# Editing a minibinder against an HxlR family regulator

The target is an HxlR family transcriptional regulator from Flavobacteriaceae, or possibly one domain of it. Its binding site is a mostly helical surface, and the binder is a helical miniprotein of 81 residues.

Target sequence: MSLIGTKWKPLILFHLLEGGLRSGVLQKKILGISNKMFTQTVRELEKDGLITRTVFPVVPPKVEYRLSPRGKSLEAILRSLDKWGLEDCKK

Starting binder sequence: SKKKEKRVLKNGVKAFRRGMNIALNNGFTREEFELIQGIMILIFAKRIKKFSKKVRKKLLKEFKKHAQEIFDETIKKKEAQ

Predicted complex (target, then binder):
């Protein structure tokens, strides 16, 4: 899969590394993404088992996205690599 | 400076290669490799923000080229297993 075809998935996962975000907040962090593309991408990530969607029982309904346990395993690897790269750059 | 530019690129490529090897050793799917590649490009892009726009464009292009070469090598190893 080319980088062009997976542009939005990495961006969504990247922003969820810091914790769960409300749907509207998450979408606003990704400049240029349409409502249709955002909805499609989070559904794909949910189907992939990398994020979870929580609907809070309030009016109007509030939706939050968060990394799943599988998604957090990717985070752990990426944080380990990021720390190592930063330490090399300090030298 | 050009010395700092070369160092940040070298270190970024080294980190990317290490990440691909870790993913290979942990049995990640091709789709997961693609996600790691994309996220690491974003992390690299963040690390080079201290440089001018022209320098950032050059560095990002060079990083993406090396990352794709490493990605292709790693997938070839995975499929040979």
């Amino acid at each position: 899969m080319s980088l062009i075809g997976t542009k939005w998935k990495p961006l969504i996962l990247f922003h969820l590394l810091e914790g769960g975000l409300r749907s509207g907040v998450l979408q606003k962090k990704i400049l240029g993404i349409s409502n249709k593309m955002f909805t499609q991408t989070v559904r794909e990530l949910e189907k992939d088992g990398l994020i979870t969607r929580t609907v809070f029982p309030v009016v109007p309904p509030k939706v939050e996205y968060r990394l799943s346990p599988r998604g957090k395993s990717l985070e752990a690897i990426l944080r380990s690599l990021d720390k190592w790269g930063l330490e090399d750059c300090k030298k | 400076s050009k010395k700092k530019e070369k160092r940040v690129l070298k270190n970024g490529v080294k980190a990317f290669r290490r990440g691909m090897n870790i993913a290979l050793n942990n049995g990640f799917t091709r789709e997961e490799f693609e996600l790691i590649q994309g996220i690491m490009i974003l992390i690299f892009a963040k690390r080079i923000k201290k440089f001018s726009k022209k320098v950032r464009k050059k560095l990002l292009k060079e990083f993406k080229k090396h990352a794709q070469e490493i990605f292709d090598e790693t997938i070839k190893k995975k499929e040979a297993q």

One part of the site includes the target's Lys9, Pro10, Leu11, Leu13 and Phe14. Another includes Arg70, Ser73, Leu74, Ile77, Leu78, Leu81 and Trp84. All structures and outcomes here are predictions from a structural model, plausible but not checked by experiment. Each trial makes an edit to the best design so far and is judged against it.

## Trial 1: Ile43Met

The binder's Ile43, on helix 2, only grazes the target's Phe14 and Asp82. The predicted outcome of Ile43Met is no real change in binding, so isoleucine stays.

The longer methionine rests against Phe14, Leu78 and Asp82, while the binder's Arg7 loses a hydrogen bond to the backbone of target Lys91. The added packing may be offset by the cost of ordering a flexible side chain.

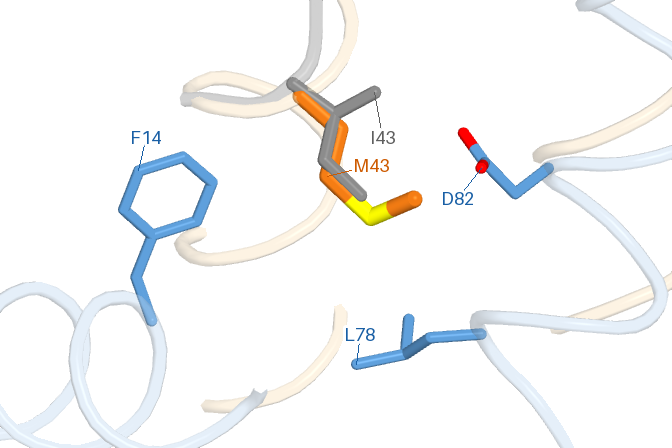
Ile43Met beside target Phe14, Leu78 and Asp82, with the old side chain gray, the new one orange and target residues blue. The close-ups each come from a single predicted structure, whose polar contacts are dashed; a bond that most other predictions lack is treated as absent in the text.

## Trial 2: Arg47Lys

Further along helix 2, Arg47 forms a salt bridge with target Asp82 and touches Leu86. In the model, the Arg47Lys variant performs on par with the best design so far and is not kept.

Lysine retains the positive charge but trades those partners for the target's Trp84, Gly85 and Asp88. This suggests that the Asp82 salt bridge is replaceable.

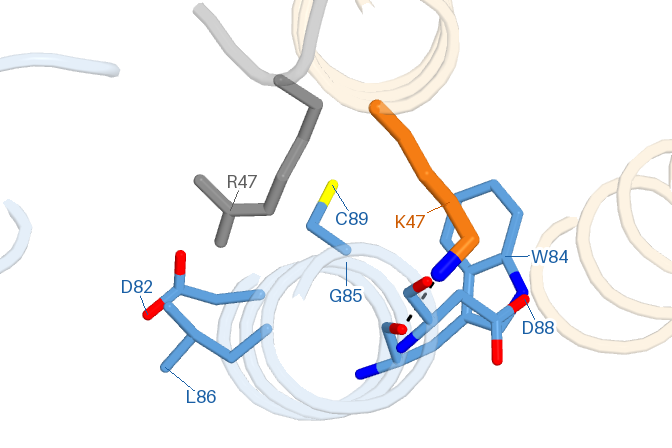
Arg47Lys with nearby target residues, including Asp82, Trp84, Leu86 and Asp88.

## Trial 3: Ile41Leu

Ile41, also on the binder's helix 2, has no lasting contact with the target. Following Ile41Leu, the binder is expected to hold on about as tightly as before, and the starting design stands.

Leucine finds no steady partner either, which probably explains why swapping these similar side chains matters little.

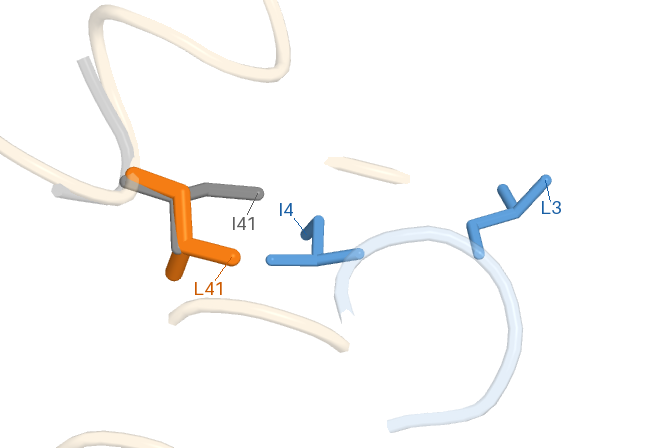
Ile41Leu with target Leu3 and Ile4.

## Trial 4: Ile36Leu

The binder's Ile36 sits on helix 2 against target Leu74. The computed verdict on Ile36Leu is beneficial, and the edit is carried forward.

Leucine reaches Ile77 and Leu78 as well as Leu74. The binder shifts on the target, bringing its Met40 onto Trp84 and its Ile43 onto Leu78 and Trp84, while its Arg7, Lys14 and Arg47 give up contacts. Leucine branches further from the backbone than isoleucine, which may let the helix settle better on this hydrophobic surface.

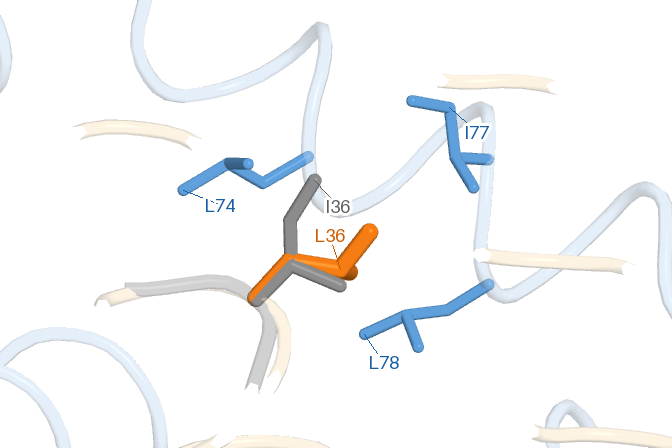
Ile36Leu with target Leu74, Ile77 and Leu78.

## Trial 5: Glu34Lys

Glu34 is a helix 2 residue without a steady partner on the target. Once Glu34Lys reverses its charge, the binder is predicted to be neither tighter nor weaker, so glutamate stays.

Lysine also remains unengaged, so charge here seems unimportant. Elsewhere, a salt bridge between binder Arg47 and target Asp88 disappears at no evident cost.

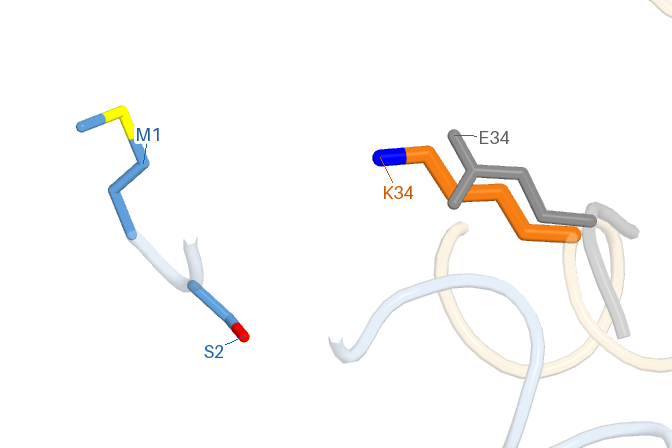
Glu34Lys with target Met1 and Ser2.

## Trial 6: Leu42Met

From helix 2, Leu42 presses against the target's Pro10, Leu11 and Phe14. The modelled outcome of Leu42Met is a loss of binding, and the edit is dropped.

Methionine touches the same residues, but target Trp84 loses the binder's Met40 and Ile43 while gaining its Arg18. Branched leucine may seat the helix more firmly than flexible methionine does.

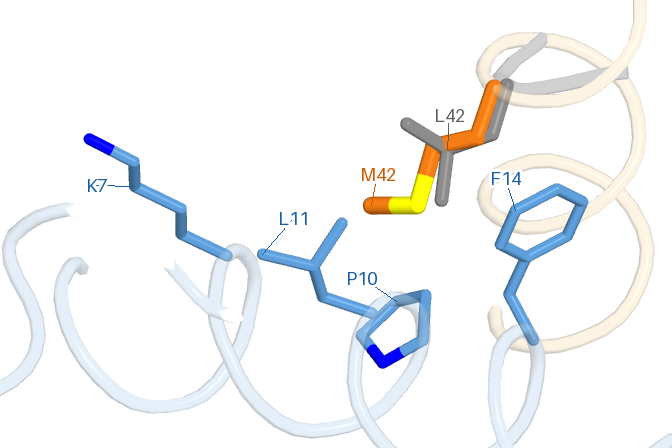
Leu42Met with target Lys7, Pro10, Leu11 and Phe14.

## Trial 7: Glu32Tyr

Glu32, early in helix 2, forms a salt bridge with target Arg70. The Glu32Tyr variant is predicted to perform far worse than the best design so far and is discarded.

The model can no longer place the binder with confidence, so tyrosine's contacts are unknown. Losing the charge pair is a likely cause, though the bulk of the ring could also contribute.

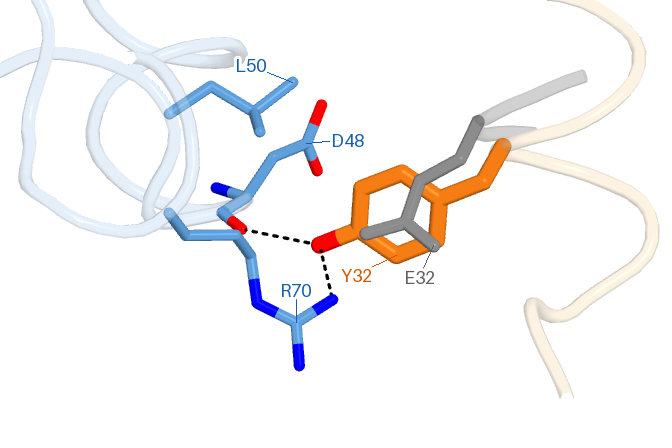
Glu32Tyr with target Asp48, Leu50 and Arg70.

## Trial 8: Phe33Ile

The next binder residue, Phe33, makes no stable contact with the target. Following Phe33Ile, the binder is expected to bind more tightly, and this edit joins Ile36Leu.

Isoleucine makes no stable contact either. Elsewhere, binder Glu31 loses both a salt bridge to target Lys9 and an unfavorable approach to the like-charged Asp48, and binder Arg47 trades target Asp88 for Leu86. These mixed changes do not clearly explain the gain, which might come from packing within the binder.

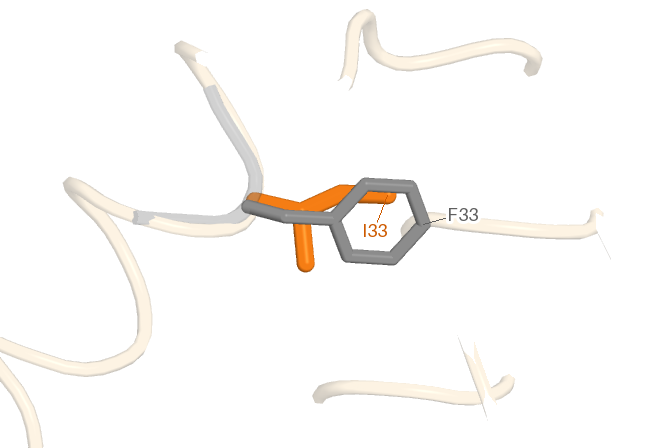
Phe33Ile, with no target residue near enough to draw.

## Trial 9: Lys50Pro

Lys50 lies in the loop after helix 2, touching target Cys89. The model's verdict on Lys50Pro is inconsequential, so lysine remains.

Proline lets go of Cys89, and binder Glu31 returns to the target's Lys9 and Asp48. The loop apparently tolerates a rigid residue, and its contact with the cysteine seems to be worth little.

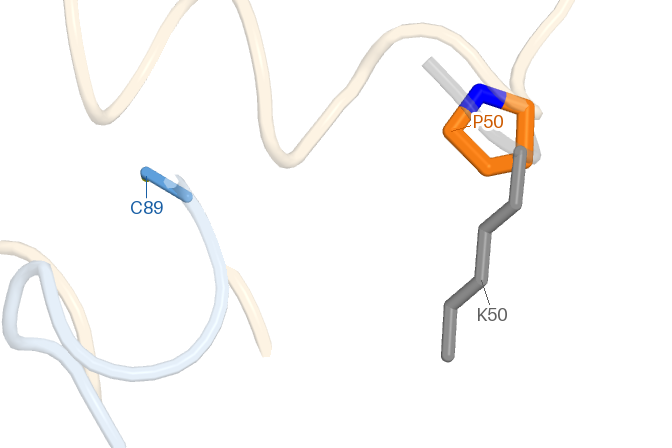
Lys50Pro with target Cys89.

## Trial 10: Leu35Lys

Leu35, on helix 2, nestles against the target's Lys9, Pro10 and Leu13. Once Leu35Lys is introduced, predicted binding becomes far weaker, and the edit is rejected.

No reliable arrangement of the complex emerges. Lysine would probably have to bury its charge against nonpolar side chains, close to the already positive Lys9.

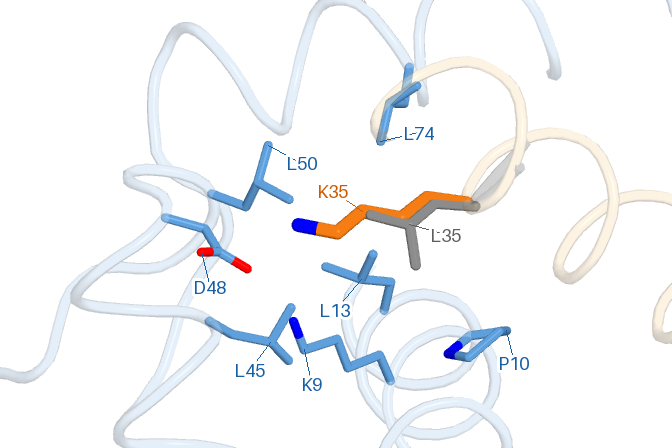
Leu35Lys laid onto the earlier design's pose, among target residues including Lys9, Pro10 and Leu13.

## Trial 11: Gly38Leu

Gly38, in the middle of helix 2, just brushes target Pro10. The computed outcome of Gly38Leu is a large loss of binding, so glycine stays.

Leucine does lie against Pro10, while binder Arg47 loses target Leu86. The contacts alone do not account for so large a drop. Glycine may allow a close approach to the proline that a bulky side chain obstructs.

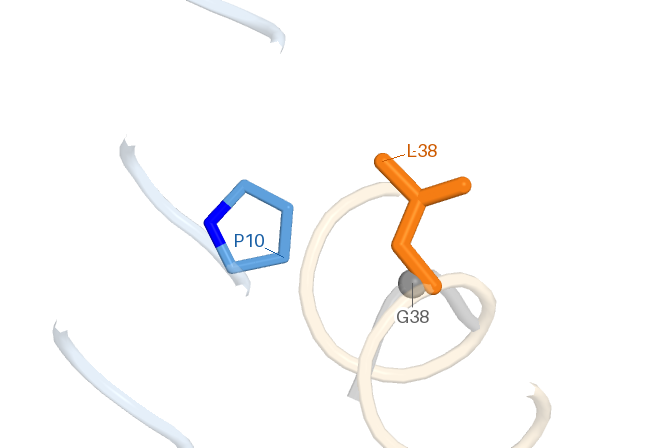
Gly38Leu with target Pro10.

## Trial 12: Phe28His

In the loop between binder helices 1 and 2, Phe28 touches the target's Ser73, Leu74 and Ile77. In the model, the Phe28His variant performs better than the best design so far, and the edit is kept alongside Phe33Ile/Ile36Leu.

Histidine touches only Ser73. Binder Glu32 now lies against target Arg70, binder Arg47 moves from Leu86 to Trp84, and binder Ile39 loses Leu78. A smaller, more polar ring may suit the spot beside the serine and leave room for Glu32 to approach its partner.

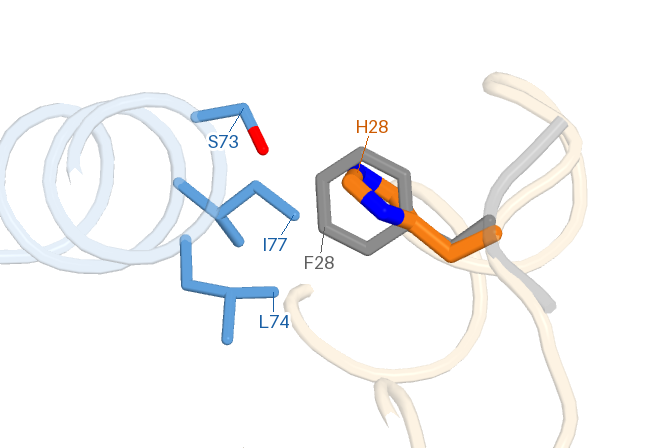
Phe28His with target Ser73, Leu74 and Ile77.

## Trial 13: Met40Leu

Met40 extends from helix 2 to the target's Leu78 and Trp84. The predicted verdict on Met40Leu is detrimental, and methionine is retained.

Leucine keeps Leu78 but no longer reaches Trp84, and Leu78 exchanges the binder's Ile43 for its Ile39. Methionine's length, and a sulfur that sits well against aromatic rings, probably make it the better partner for the tryptophan.

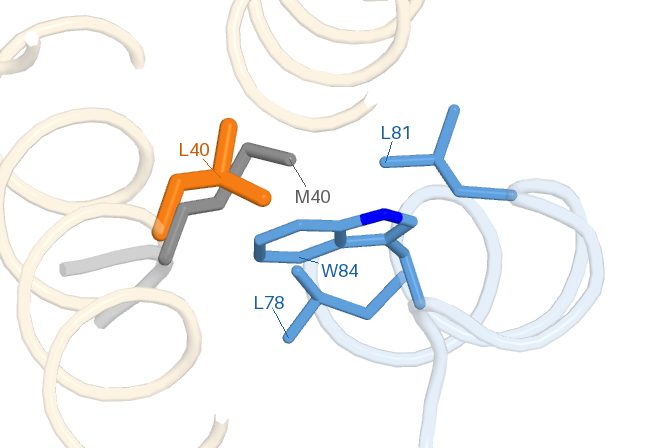
Met40Leu with target Leu78, Leu81 and Trp84.

## Trial 14: Ile22Phe

On the binder's helix 1, Ile22 leans on target Ile77. Following Ile22Phe, the binder is expected to bind far less tightly, so the edit is set aside.

Phenylalanine still meets Ile77, but binder Arg18 loses its contact with target Leu81. The larger ring may wedge helix 1 away from the surface, although the contacts change little for a loss this large.

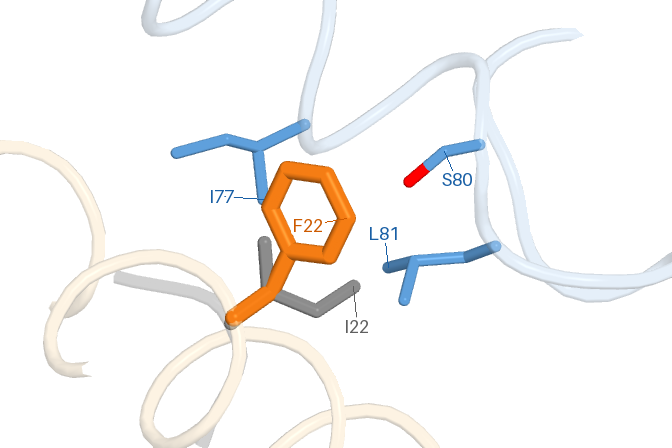
Ile22Phe with target Ile77, Ser80 and Leu81.

## Trial 15: Lys77Glu

The binder's Lys77, on helix 3, has no steady contact with the target. With Lys77Glu in place, modelled binding is neither tighter nor weaker, and the edit is not adopted.

Glutamate gains no partner and the interface is unchanged. The position is probably too remote for its charge to matter.

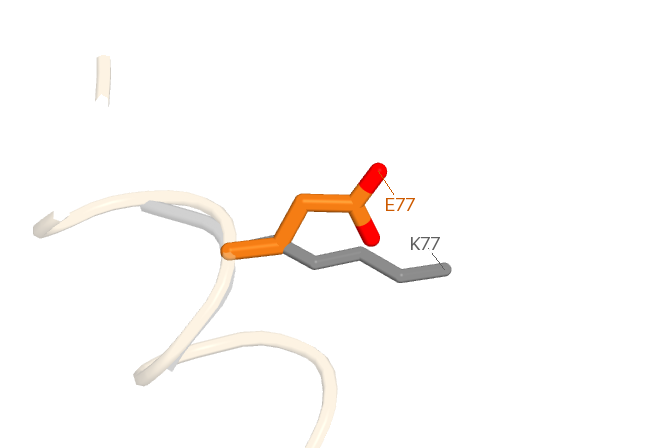
Lys77Glu, with no target residue close enough to show.

## Trial 16: Leu35Phe

This edit puts an aromatic ring where the binder's Leu35 meets target Lys9, Pro10 and Leu13. The predicted outcome of Leu35Phe is a large loss of binding, and leucine stays.

As with lysine, the binder's placement becomes uncertain. Phenylalanine is hydrophobic, so charge cannot explain both results. The position seems to need leucine's size and shape as well as its nonpolar character.

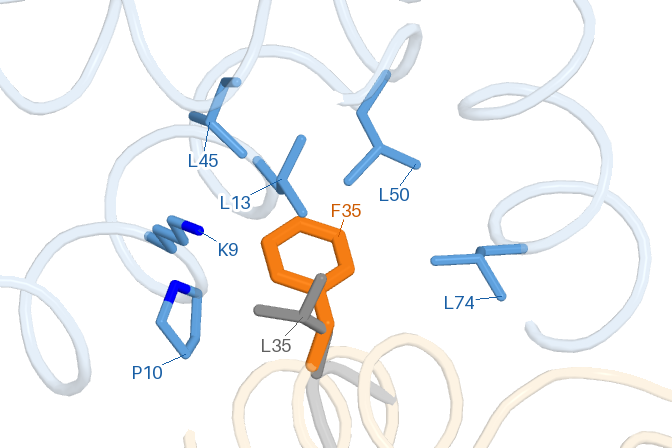
Leu35Phe laid onto the earlier design's pose, with target residues including Lys9, Pro10, Leu13 and Leu74.

## Trial 17: Ile39Phe

One turn further along helix 2, Ile39 contacts the target's Pro10 and Leu13. The Ile39Phe variant is computed to perform far worse than the best design so far and is not kept.

The ring leaves Pro10 and touches Leu13, Phe14, Leu17, Leu74 and Leu78. Its binder neighbors lose out: Met40 parts from Leu78, Ile43 from Phe14 and Arg47 from Trp84. The large side chain probably gains its own contacts by propping up the rest of the helix.

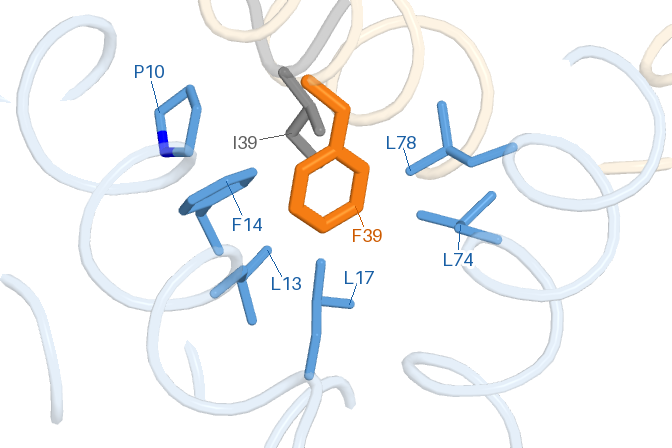
Ile39Phe with target Pro10, Leu13, Phe14, Leu17, Leu74 and Leu78.

## The resulting design: Phe28His/Phe33Ile/Ile36Leu

The best design overall carries Phe28His/Phe33Ile/Ile36Leu. It is predicted to bind far better than the starting design, and its interface is modelled with confidence.

Final binder sequence: SKKKEKRVLKNGVKAFRRGMNIALNNGHTREEIELLQGIMILIFAKRIKKFSKKVRKKLLKEFKKHAQEIFDETIKKKEAQ

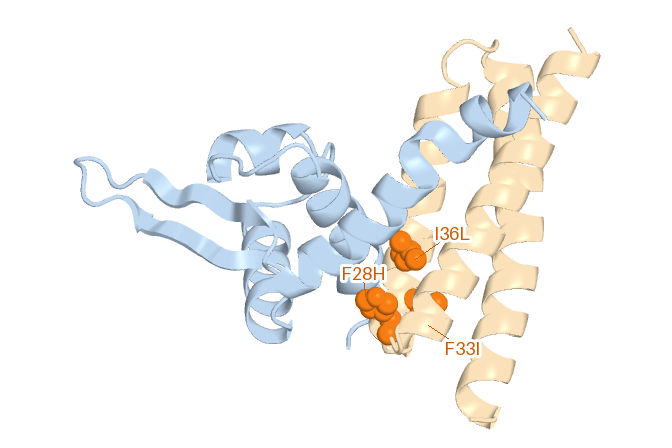
The final complex, with the target pale blue, the binder pale orange and the Phe28His/Phe33Ile/Ile36Leu side chains as orange spheres.

## What this target wants from a binder

The predictions favor a helix with a closely fitted face of medium-sized hydrophobic side chains. The binder's Leu35, Ile39 and Leu42 cover the target around Pro10, Leu13 and Phe14, while its Leu36, Met40 and Ile43 cover Ile77, Leu78 and Trp84. Among the residues tried, leucine is preferred at binder positions 35, 36 and 42, isoleucine at 39 and methionine at 40. Position 43 accepts isoleucine or methionine.

Around that core, the predictions favor the binder's Glu32 paired with target Arg70, His28 beside Ser73, Ile22 on Ile77 and Gly38 next to Pro10. Isoleucine is also preferred to phenylalanine at binder position 33, despite having no steady target contact. The edits tried at 34, 41, 47, 50 and 77 make little predicted difference.

The predictions argue most strongly against added bulk at the interface, such as phenylalanine at binder positions 22, 35 or 39, or leucine at 38. They also disfavor a positive charge at 35 and a tyrosine in place of the acidic residue at 32.